# Mutating an antibody Fv against a Bradyrhizobium DUF6894 protein

The target is a DUF6894 domain-containing protein from Bradyrhizobium genosp. SA-3, and the binder is an antibody Fv.

Target sequence: MKATRYFFNFTGEGRTLVDEGGVELDNFEQVKAYASKRAAVLRENAYMVEDWTEWRVEILDSSLRVVLTLPLTECVSG

Starting Fv: VH: QVQLVQSGAEVKKPGASVKVSCKASGYTFTNNYIHWVRQAPGQGLEWMGTIYPSSGRTNYAQKFQGRVSMTRDTSTSTVYMELSSLRYEDTAVYYCAREHTRLRLLSPGHPSIHFDYWGQGTLVTVSS VL: QSVLTQPASVSGSPGQSITISCTGTSSDDGDKGYVSWYQQHPGKAPKLMIYEDSRRPSGVSSRFSGSKSGNTASLTISGLQAEDEADYYCFSPVDKGTFVFGGGTKLTVL

Here is the predicted structure of the unmutated complex.
């Protein structure tokens, strides 16, 4: 697929952490890899969450349509 | 039309406990964290802690650990803050405040907590 | 103790611009939270004026603007009016799981 801008919102426990800038990515493998990278950094640094079980990443395209939703428990770092 | 309506003023003796209520309306009660903030006479605002009404999970400021308890009743859309072992220094107006659900994420683990609606405040006076 | 430092008072004349600062103790890694600003008139609950450093809620006058540089956030009020006379508080995370208000600034309109 051609490069397009994707937005990665993290949602859980009454909060949505909104990604306003997004990132340009070339293919689905890059989209999943970036989601996993961001999820790992979030889990490592977010001091307001002790249990990520109900958290998900919602991935939106440039039209702000959700194209993929992944539980954070499935965003294991490769 | 979002409203947070708090219980009335209270007068307590040192060593007693006080329980302040905050009834929410105009939105889905379980969607938003509710925070408690107090203000001693002539002083600034002091954050006390927060509760997530869906789960009942709480996070308290270290200063109040062991003396504060925050609870909720989802059937009445009401949160409660109880402060025990009251001292004269606990004389203050106590506010509940609603945390907005959408937070900006510019840095991992660095969300933008802010309060979009506040209760009217409850004066608690600790006096012998 | 972690603090957000604000001047105790500022003053200005009607029509002028004023700026209220809010300075945190920064860590070496620059792990700083977003700042929100609250206005409080005597006897009233606080009101959100600025969130996420520089954003205005719906219904807040464009005379209010916010910015942040380094560990210092600023609230600027242009076209100062008598009704702006109030106390102003900044709010931000200061450590993991810990949030504080600044000490507050009394704005007097002369």
């Amino acid at each position: 697929m051609k490069a397009t801008r994707y937005f990665f919102n993290f949602t859980g426990e009454g909060r949505t952490l909104v990604d306003e800038g997004g990132v340009e990515l070339d293919n689905f493998e890059q989209v999943k890899a970036y989601a996993s990278k961001r999820a790992a950094v979030l889990r490592e640094n977010a001091y307001m969450v002790e249990d990520w079980t109900e958290w998900r990443v919602e991935i939106l395209d440039s039209s702000l349509r959700v194209v993929l939703t992944l539980p954070l428990t499935e965003c294991v770092s490769g | 039309q979002v409203q947070l309506v708090q219980s009335g003023a209270e007068v307590k003796k040192p060593g007693a406990s006080v329980k302040v209520s905050c009834k929410a309306s105009g939105y889905t009660f379980t969607n938003n964290y509710i925070h408690w903030v107090r203000q001693a006479p002539g002083q600034g605002l002091e954050w006390m802690g927060t509760i997530y009404p869906s789960s009942g999970r709480t996070n308290y400021a270290q200063k109040f650990q062991g003396r504060v308890s925050m609870t909720r009743d989802t059937s009445t859309s009401t949160v409660y803050m109880e402060l025990s072992s009251l001292r004269y220094e606990d004389t203050a107006v106590y506010y509940c405040a609603r945390e907005h659900t959408r937070l900006r994420l510019l840095s991992p683990g660095h969300p933008s907590i802010h309060f979009d609606y506040w209760g009217q405040g409850t004066l608690v006076t600790v006096s012998s | 103790q972690s603090v957000l430092t604000q001047p105790a008072s500022v003053s200005g004349s009607p029509g002028q611009s004023i700026t209220i600062s809010c300075t945190g103790t920064s860590s070496d890694d620059g792990d700083k939270g977003y700042v929100s600003w609250y206005q409080q008139h005597p006897g009233k609950a606080p009101k959100l004026m600025i969130y996420e450093d520089s954003r205005r809620p719906s219904g807040v006058s464009s005379r209010f603007s916010g910015s942040k540089s380094g560990n210092t956030a600023s609230l600027t009020i242009s076209g100062l009016q008598a009704e702006d006379e109030a106390d102003y508080y900044c709010f931000s995370p200061v450590d993991k799981g810990t949030f504080v208000f600044g000490g507050g600034t009394k704005l007097t309109v002369l």

Residues are numbered sequentially along each chain, not by an antibody convention. All structures and outcomes are computed rather than measured.

The site centers on a target strand running from Arg15 to Asp19. The third heavy-chain binding loop, CDR-H3, pairs with its backbone and covers Leu17. Nearby target loops present acidic Glu13 and Glu20 and the more hydrophobic Tyr47 and Met48, while a helix carries Arg38, Val41, Leu42 and Asn45. Each step mutates the parent, meaning the best design so far.

## Step 1: Heavy-chain Y52R and light-chain G97A

Heavy-chain Tyr52 rests against target Glu13 and Gly14, hydrogen bonding to the Gly14 backbone. Light-chain Gly97 grazes target Tyr47. Together, Y52R/G97A is predicted to disfavor binding.

The variant has no reliable pose. Lost ring packing or crowding by alanine could be responsible, and the starting design remains the parent.

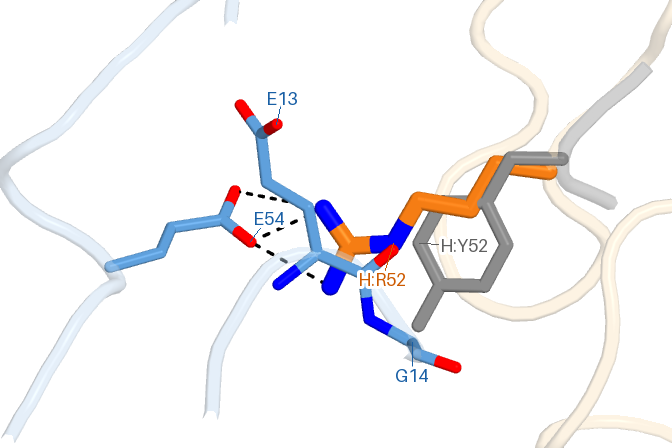
Heavy-chain Y52R, with the old side chain gray, the new one orange, and target Glu13, Gly14 and Glu54 blue. Here and below, any dashes link polar atoms that lie close in one sampled model; the text counts only contacts that most of the models share.

## Step 2: Heavy-chain T101S/R102I

Heavy-chain Thr101 touches target Gly14 and pairs with the Thr16 backbone, while heavy-chain Arg102 lies against target Val18. The predicted affinity of T101S/R102I comes out ahead of the parent's.

Serine keeps the backbone bond, and isoleucine only brushes target Thr16 and Val18. Elsewhere, heavy-chain Tyr33 bonds to target Glu13, heavy-chain His110 meets target Asn45, and light-chain Pro93 meets target Tyr47. The benefit may therefore lie in how the whole Fv settles. Both mutations are carried forward.

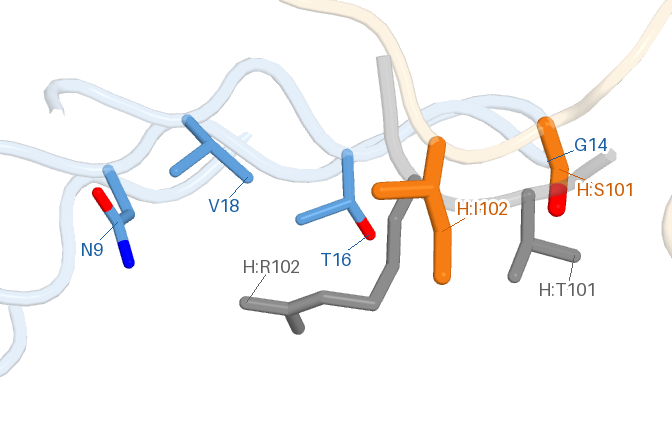
Heavy-chain T101S/R102I beside target Gly14, Thr16 and Val18.

## Step 3: Heavy-chain Y33F/L105E

Heavy-chain Tyr33 hydrogen bonds to target Glu13 and Arg15 and leans on the latter. Heavy-chain Leu105 covers target Leu17. The computed verdict on Y33F/L105E is a large loss in affinity.

No dependable pose emerges. Phenylalanine lacks the bonding hydroxyl, and glutamate brings charge to a hydrophobic contact, so either could be costly. The parent stands.

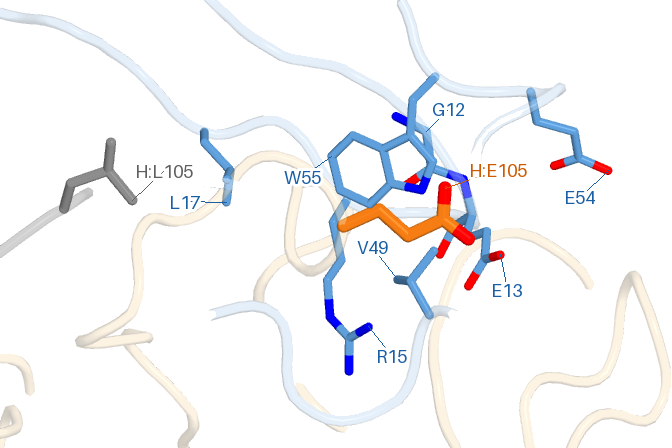
Heavy-chain L105E, laid onto the parent's pose, near target Arg15 and Leu17.

## Step 4: Heavy-chain L103Y/L105I

Heavy-chain Leu103 lies across target Arg15 and Leu17 and pairs with the backbone of Thr16 and Val18. Heavy-chain Leu105 also touches target Leu17. In the model, L103Y/L105I looks like a step backward.

These contacts all survive, isoleucine adds a backbone bond to target Val18, and heavy-chain Pro108 reaches target Val41. The contacts do not explain the decline, and neither mutation is kept.

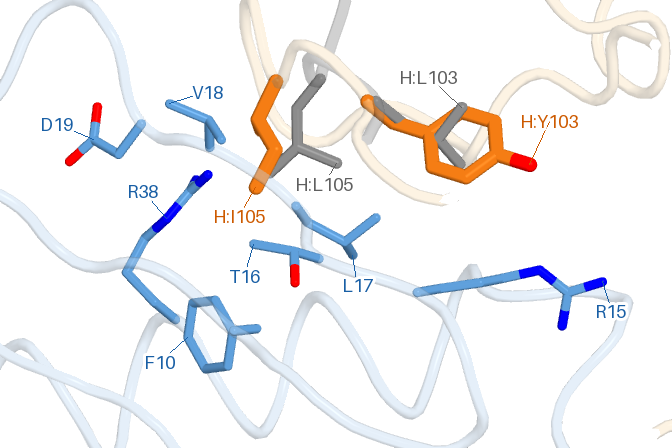
Heavy-chain L103Y/L105I along target Arg15, Thr16, Leu17 and Val18.

## Step 5: Heavy-chain Y52N/E99Q

Consider Y52N/E99Q, which replaces the ring over target Glu13 and Gly14 and neutralizes heavy-chain Glu99, the salt-bridge partner of target Arg15. It is predicted to hurt binding severely.

The variant cannot be placed with confidence. Removing both aromatic packing and a charge pair plausibly unseats this end of the interface, though their shares cannot be separated. The parent is retained.

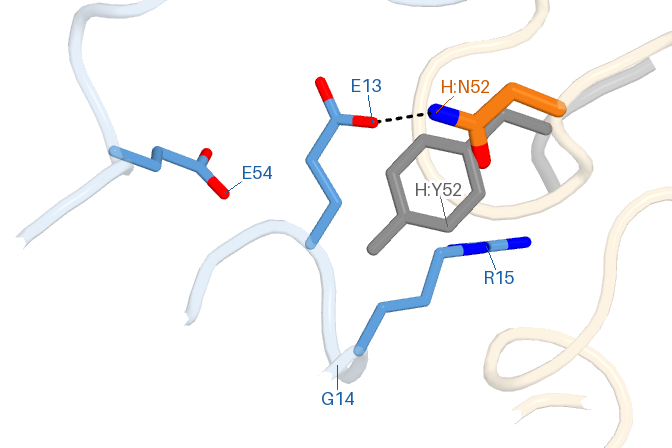
Heavy-chain Y52N near target Glu13, Gly14 and Arg15.

## Step 6: Heavy-chain N31D

Heavy-chain Asn31, in CDR-H1, makes only glancing contact with target Gly14. N31D is predicted to disfavor binding.

Aspartate makes the same light contact, but heavy-chain Tyr33 loses its hydrogen bond to target Glu13. Added negative charge may be unwelcome near that acidic residue. Asparagine stays.

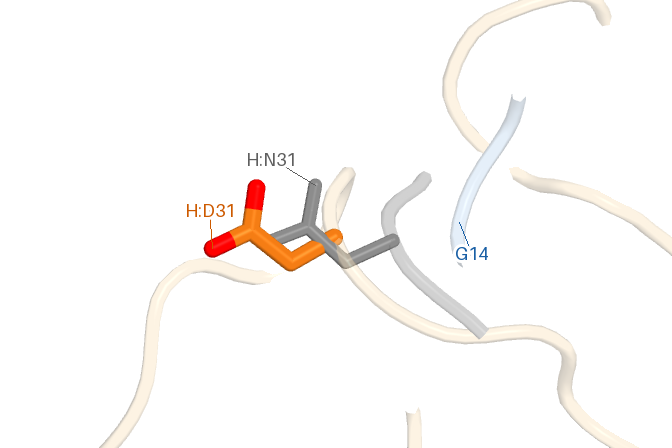
Heavy-chain N31D beside target Gly14.

## Step 7: Heavy-chain P111L and light-chain F99N

Heavy-chain Pro111 sits against target Leu17, and light-chain Phe99 against target Tyr47. Set against the parent, the modelled affinity of P111L/F99N comes out about even.

Leucine reaches target Ala46 as well as Leu17, whereas asparagine gives up Tyr47 and just skims Met48. Heavy-chain Trp47 gains contact with target Met48, and heavy-chain Arg57 forms a salt bridge to target Asp51. Gains and losses may cancel, and the parent is unchanged.

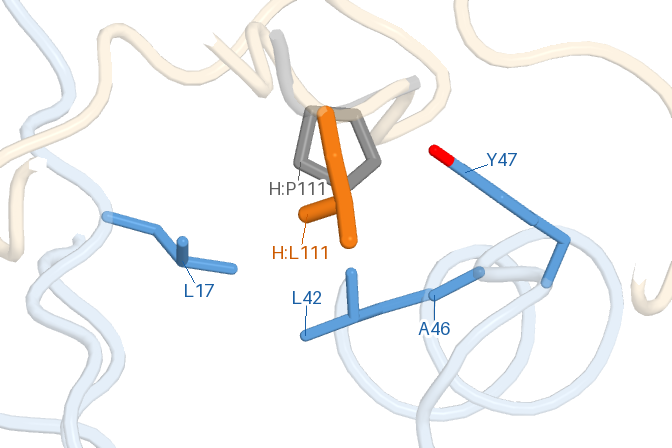
Heavy-chain P111L among target Leu17, Leu42, Ala46 and Tyr47.

## Step 8: Heavy-chain L105Y

Heavy-chain Leu105 contacts only Leu17 of the target. The computed verdict on L105Y is a large gain in affinity.

Tyrosine spreads over target Phe10, Leu17, Val18 and Asp19. It hydrogen bonds to target Arg38 and the Phe8 backbone, while its own backbone pairs with Val18 and Glu20. The site appears to suit a broad ring with a polar tip, which neither leucine, isoleucine nor glutamate supplies.

Heavy-chain Pro108 also settles onto target Val41 and Leu42, although some contacts disappear, including the hydrogen bond from heavy-chain Tyr33 to target Arg15. This variant becomes the parent.

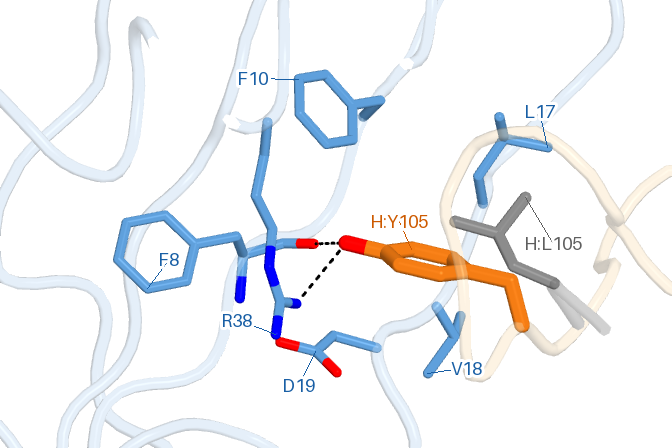
Heavy-chain L105Y with target Phe8, Phe10, Leu17, Val18, Asp19 and Arg38.

## Step 9: Light-chain K96R/G97Y

In CDR-L3, light-chain Lys96 lies against target Glu44 and Asn45 and bonds to the Glu44 backbone. Light-chain Gly97 grazes target Tyr47. As modelled, K96R/G97Y looks like a setback.

Arginine bonds to the backbone of target Ala46, Met48 and Val49, and tyrosine bonds to target Glu50. However, light-chain Glu52 now lies close to target Glu20, and that repulsion may outweigh the new bonds. The pair is dropped.

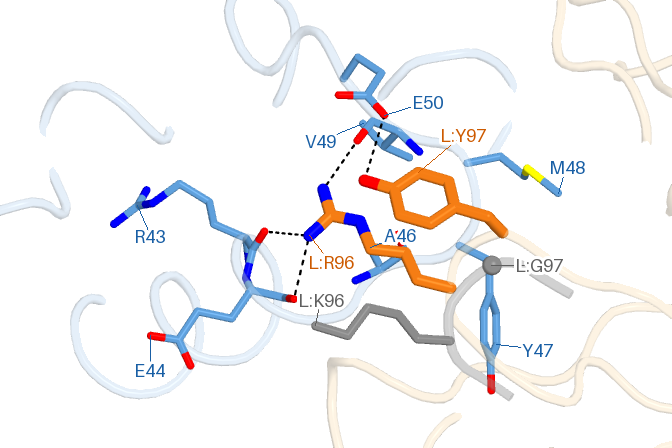
Light-chain K96R/G97Y near target Glu44, Ala46, Met48, Val49 and Glu50, with the parent laid onto the new pose.

## Step 10: Heavy-chain S107D/P108G

Heavy-chain Ser107 brushes target Val41, and heavy-chain Pro108 rests on Arg38, Val41 and Leu42 of the target helix. S107D/P108G is predicted to help binding.

Aspartate forms a salt bridge with target Arg38, and the glycine backbone bonds to target Asn45. Heavy-chain His110 gains a bond to the backbone of that asparagine, and heavy-chain Tyr105 reaches target Leu42. Charge pairing and a more flexible turn may both contribute. The mutations are carried forward together.

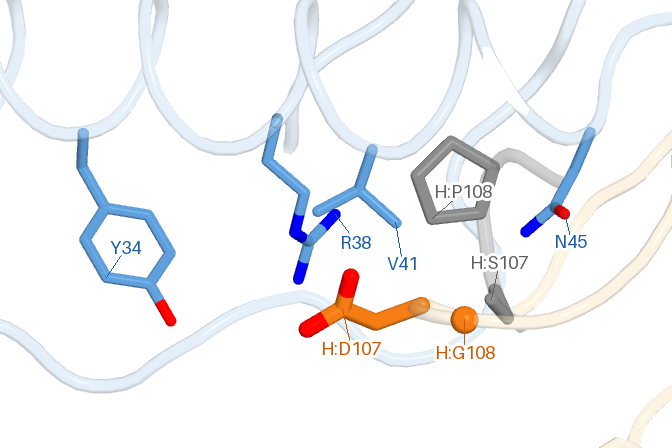
Heavy-chain S107D/P108G against target Tyr34, Arg38, Val41 and Asn45, with the parent laid onto the new pose.

## Step 11: Heavy-chain Y52E

Heavy-chain Tyr52 still covers target Glu13 and Gly14 and bonds to the Gly14 backbone. Y52E is predicted to disfavor binding strongly.

Glutamate sits near the like charge of target Glu13, and the pose shifts. Heavy-chain Glu99 loses its salt bridge to target Arg15, and heavy-chain Ser101 its backbone bond to target Thr16. Repulsion probably contributes, but the variants containing arginine or asparagine here also fare poorly, suggesting that the ring itself matters. Tyrosine stays.

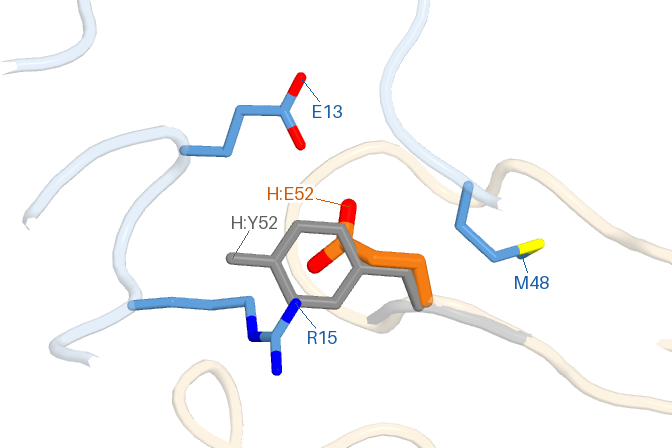
Heavy-chain Y52E near target Glu13, Arg15 and Met48, with the parent laid onto the new pose.

## Step 12: Heavy-chain N32H

Heavy-chain Asn32 has no persistent contact with the target. The predicted affinity of N32H comes out roughly level with the parent's.

Histidine finds no lasting partner either, which probably explains the indifference. The mutation is not adopted.

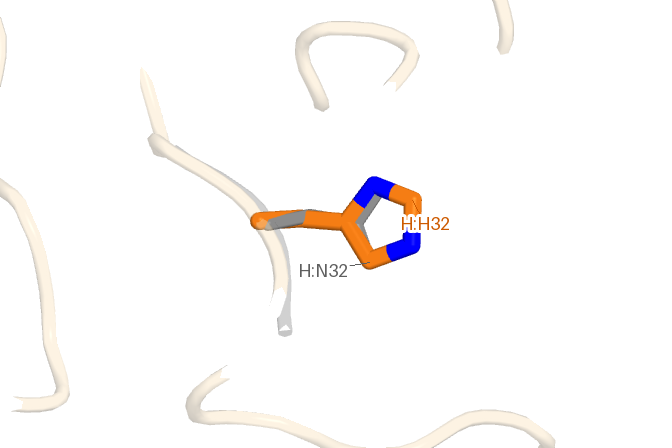
Heavy-chain N32H, with no target residue close enough to be drawn.

## Step 13: Heavy-chain N31D/Y33D

Heavy-chain Asn31 skims target Gly14, while heavy-chain Tyr33 lies against target Arg15 and Met48. For N31D/Y33D, the prediction is a large loss in affinity.

No trustworthy pose is found. N31D alone is unfavorable in an earlier parent, and trading a ring for another acid probably compounds the cost. The parent stands.

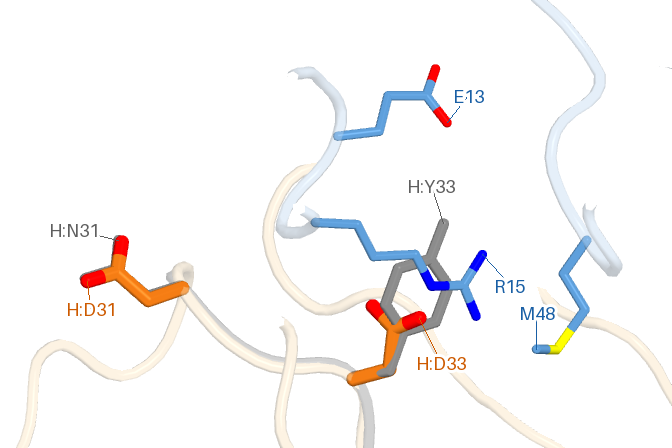
Heavy-chain N31D/Y33D, laid onto the parent's pose, near target Glu13, Arg15 and Met48.

## Step 14: Heavy-chain I34M and light-chain K96R

Heavy-chain Ile34 makes no consistent target contact, and light-chain Lys96 now only grazes target Tyr47. In the model, I34M/K96R looks like a wash.

Methionine likewise stays out of the interface, and arginine lightly touches target Glu44 and Asn45. Both changes seem too peripheral to matter, and neither is kept.

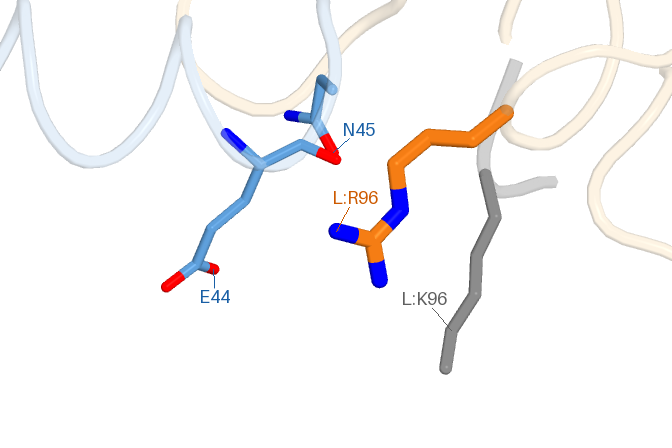
Light-chain K96R beside target Glu44 and Asn45.

## Step 15: Heavy-chain Y33D and light-chain K96R

Consider Y33D/K96R, which replaces the heavy-chain ring against target Arg15 and Met48 and the light-chain lysine near target Tyr47. It is predicted to hurt binding severely.

Aspartate forms a salt bridge with target Arg15, and arginine contacts target Tyr47 and the Glu44 backbone. Yet heavy-chain Tyr52 lets go of target Gly14, and heavy-chain Leu103 of target Arg15. Because K96R is tolerated in step 14, Y33D is the likelier cause: a salt bridge apparently cannot replace the ring's packing. The parent is retained.

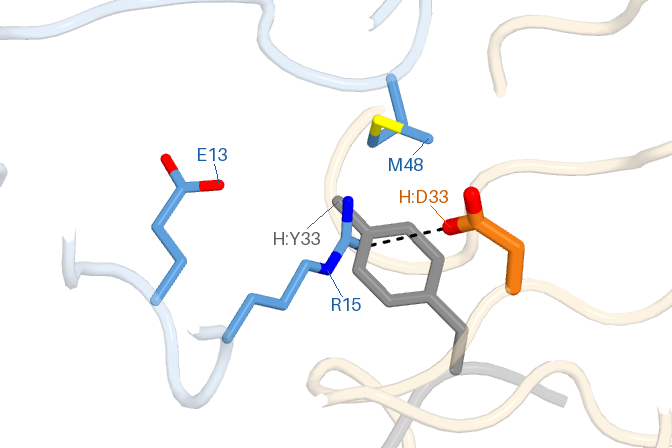
Heavy-chain Y33D near target Glu13, Arg15 and Met48.

## The resulting design

The best design is the one from step 10, heavy-chain T101S/R102I/L105Y/S107D/P108G. All its mutations lie in CDR-H3, its interface is confidently modelled, and it is predicted to bind far better than the starting Fv.

Final Fv: VH: QVQLVQSGAEVKKPGASVKVSCKASGYTFTNNYIHWVRQAPGQGLEWMGTIYPSSGRTNYAQKFQGRVSMTRDTSTSTVYMELSSLRYEDTAVYYCAREHSILRYLDGGHPSIHFDYWGQGTLVTVSS VL: QSVLTQPASVSGSPGQSITISCTGTSSDDGDKGYVSWYQQHPGKAPKLMIYEDSRRPSGVSSRFSGSKSGNTASLTISGLQAEDEADYYCFSPVDKGTFVFGGGTKLTVL

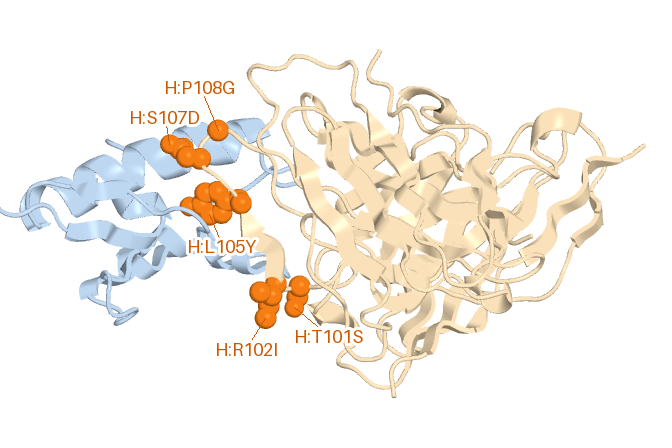
The final complex, with the target pale blue, the binder pale orange, and side chains that differ from the start as orange spheres.

## What this target wants from a binder

The predictions favor a CDR-H3 that pairs with the target backbone through heavy-chain positions 101, 103 and 105, with leucine at 103 over target Leu17. The clearest gain is tyrosine at heavy-chain 105, spanning strand and helix. Heavy-chain Ser101 with Ile102, and Asp107 with Gly108, are favored as pairs, the latter engaging target Arg38 and Asn45.

Around target Glu13 to Arg15, the predictions favor keeping heavy-chain Tyr33 and Tyr52 and, less certainly, the salt bridge from heavy-chain Glu99. They argue against acids at heavy-chain 31, 33 and 52, and possibly at 105 or against enlarging light-chain Gly97. New contacts alone do not ensure better predicted binding, particularly when they come with lost packing or bring like charges together.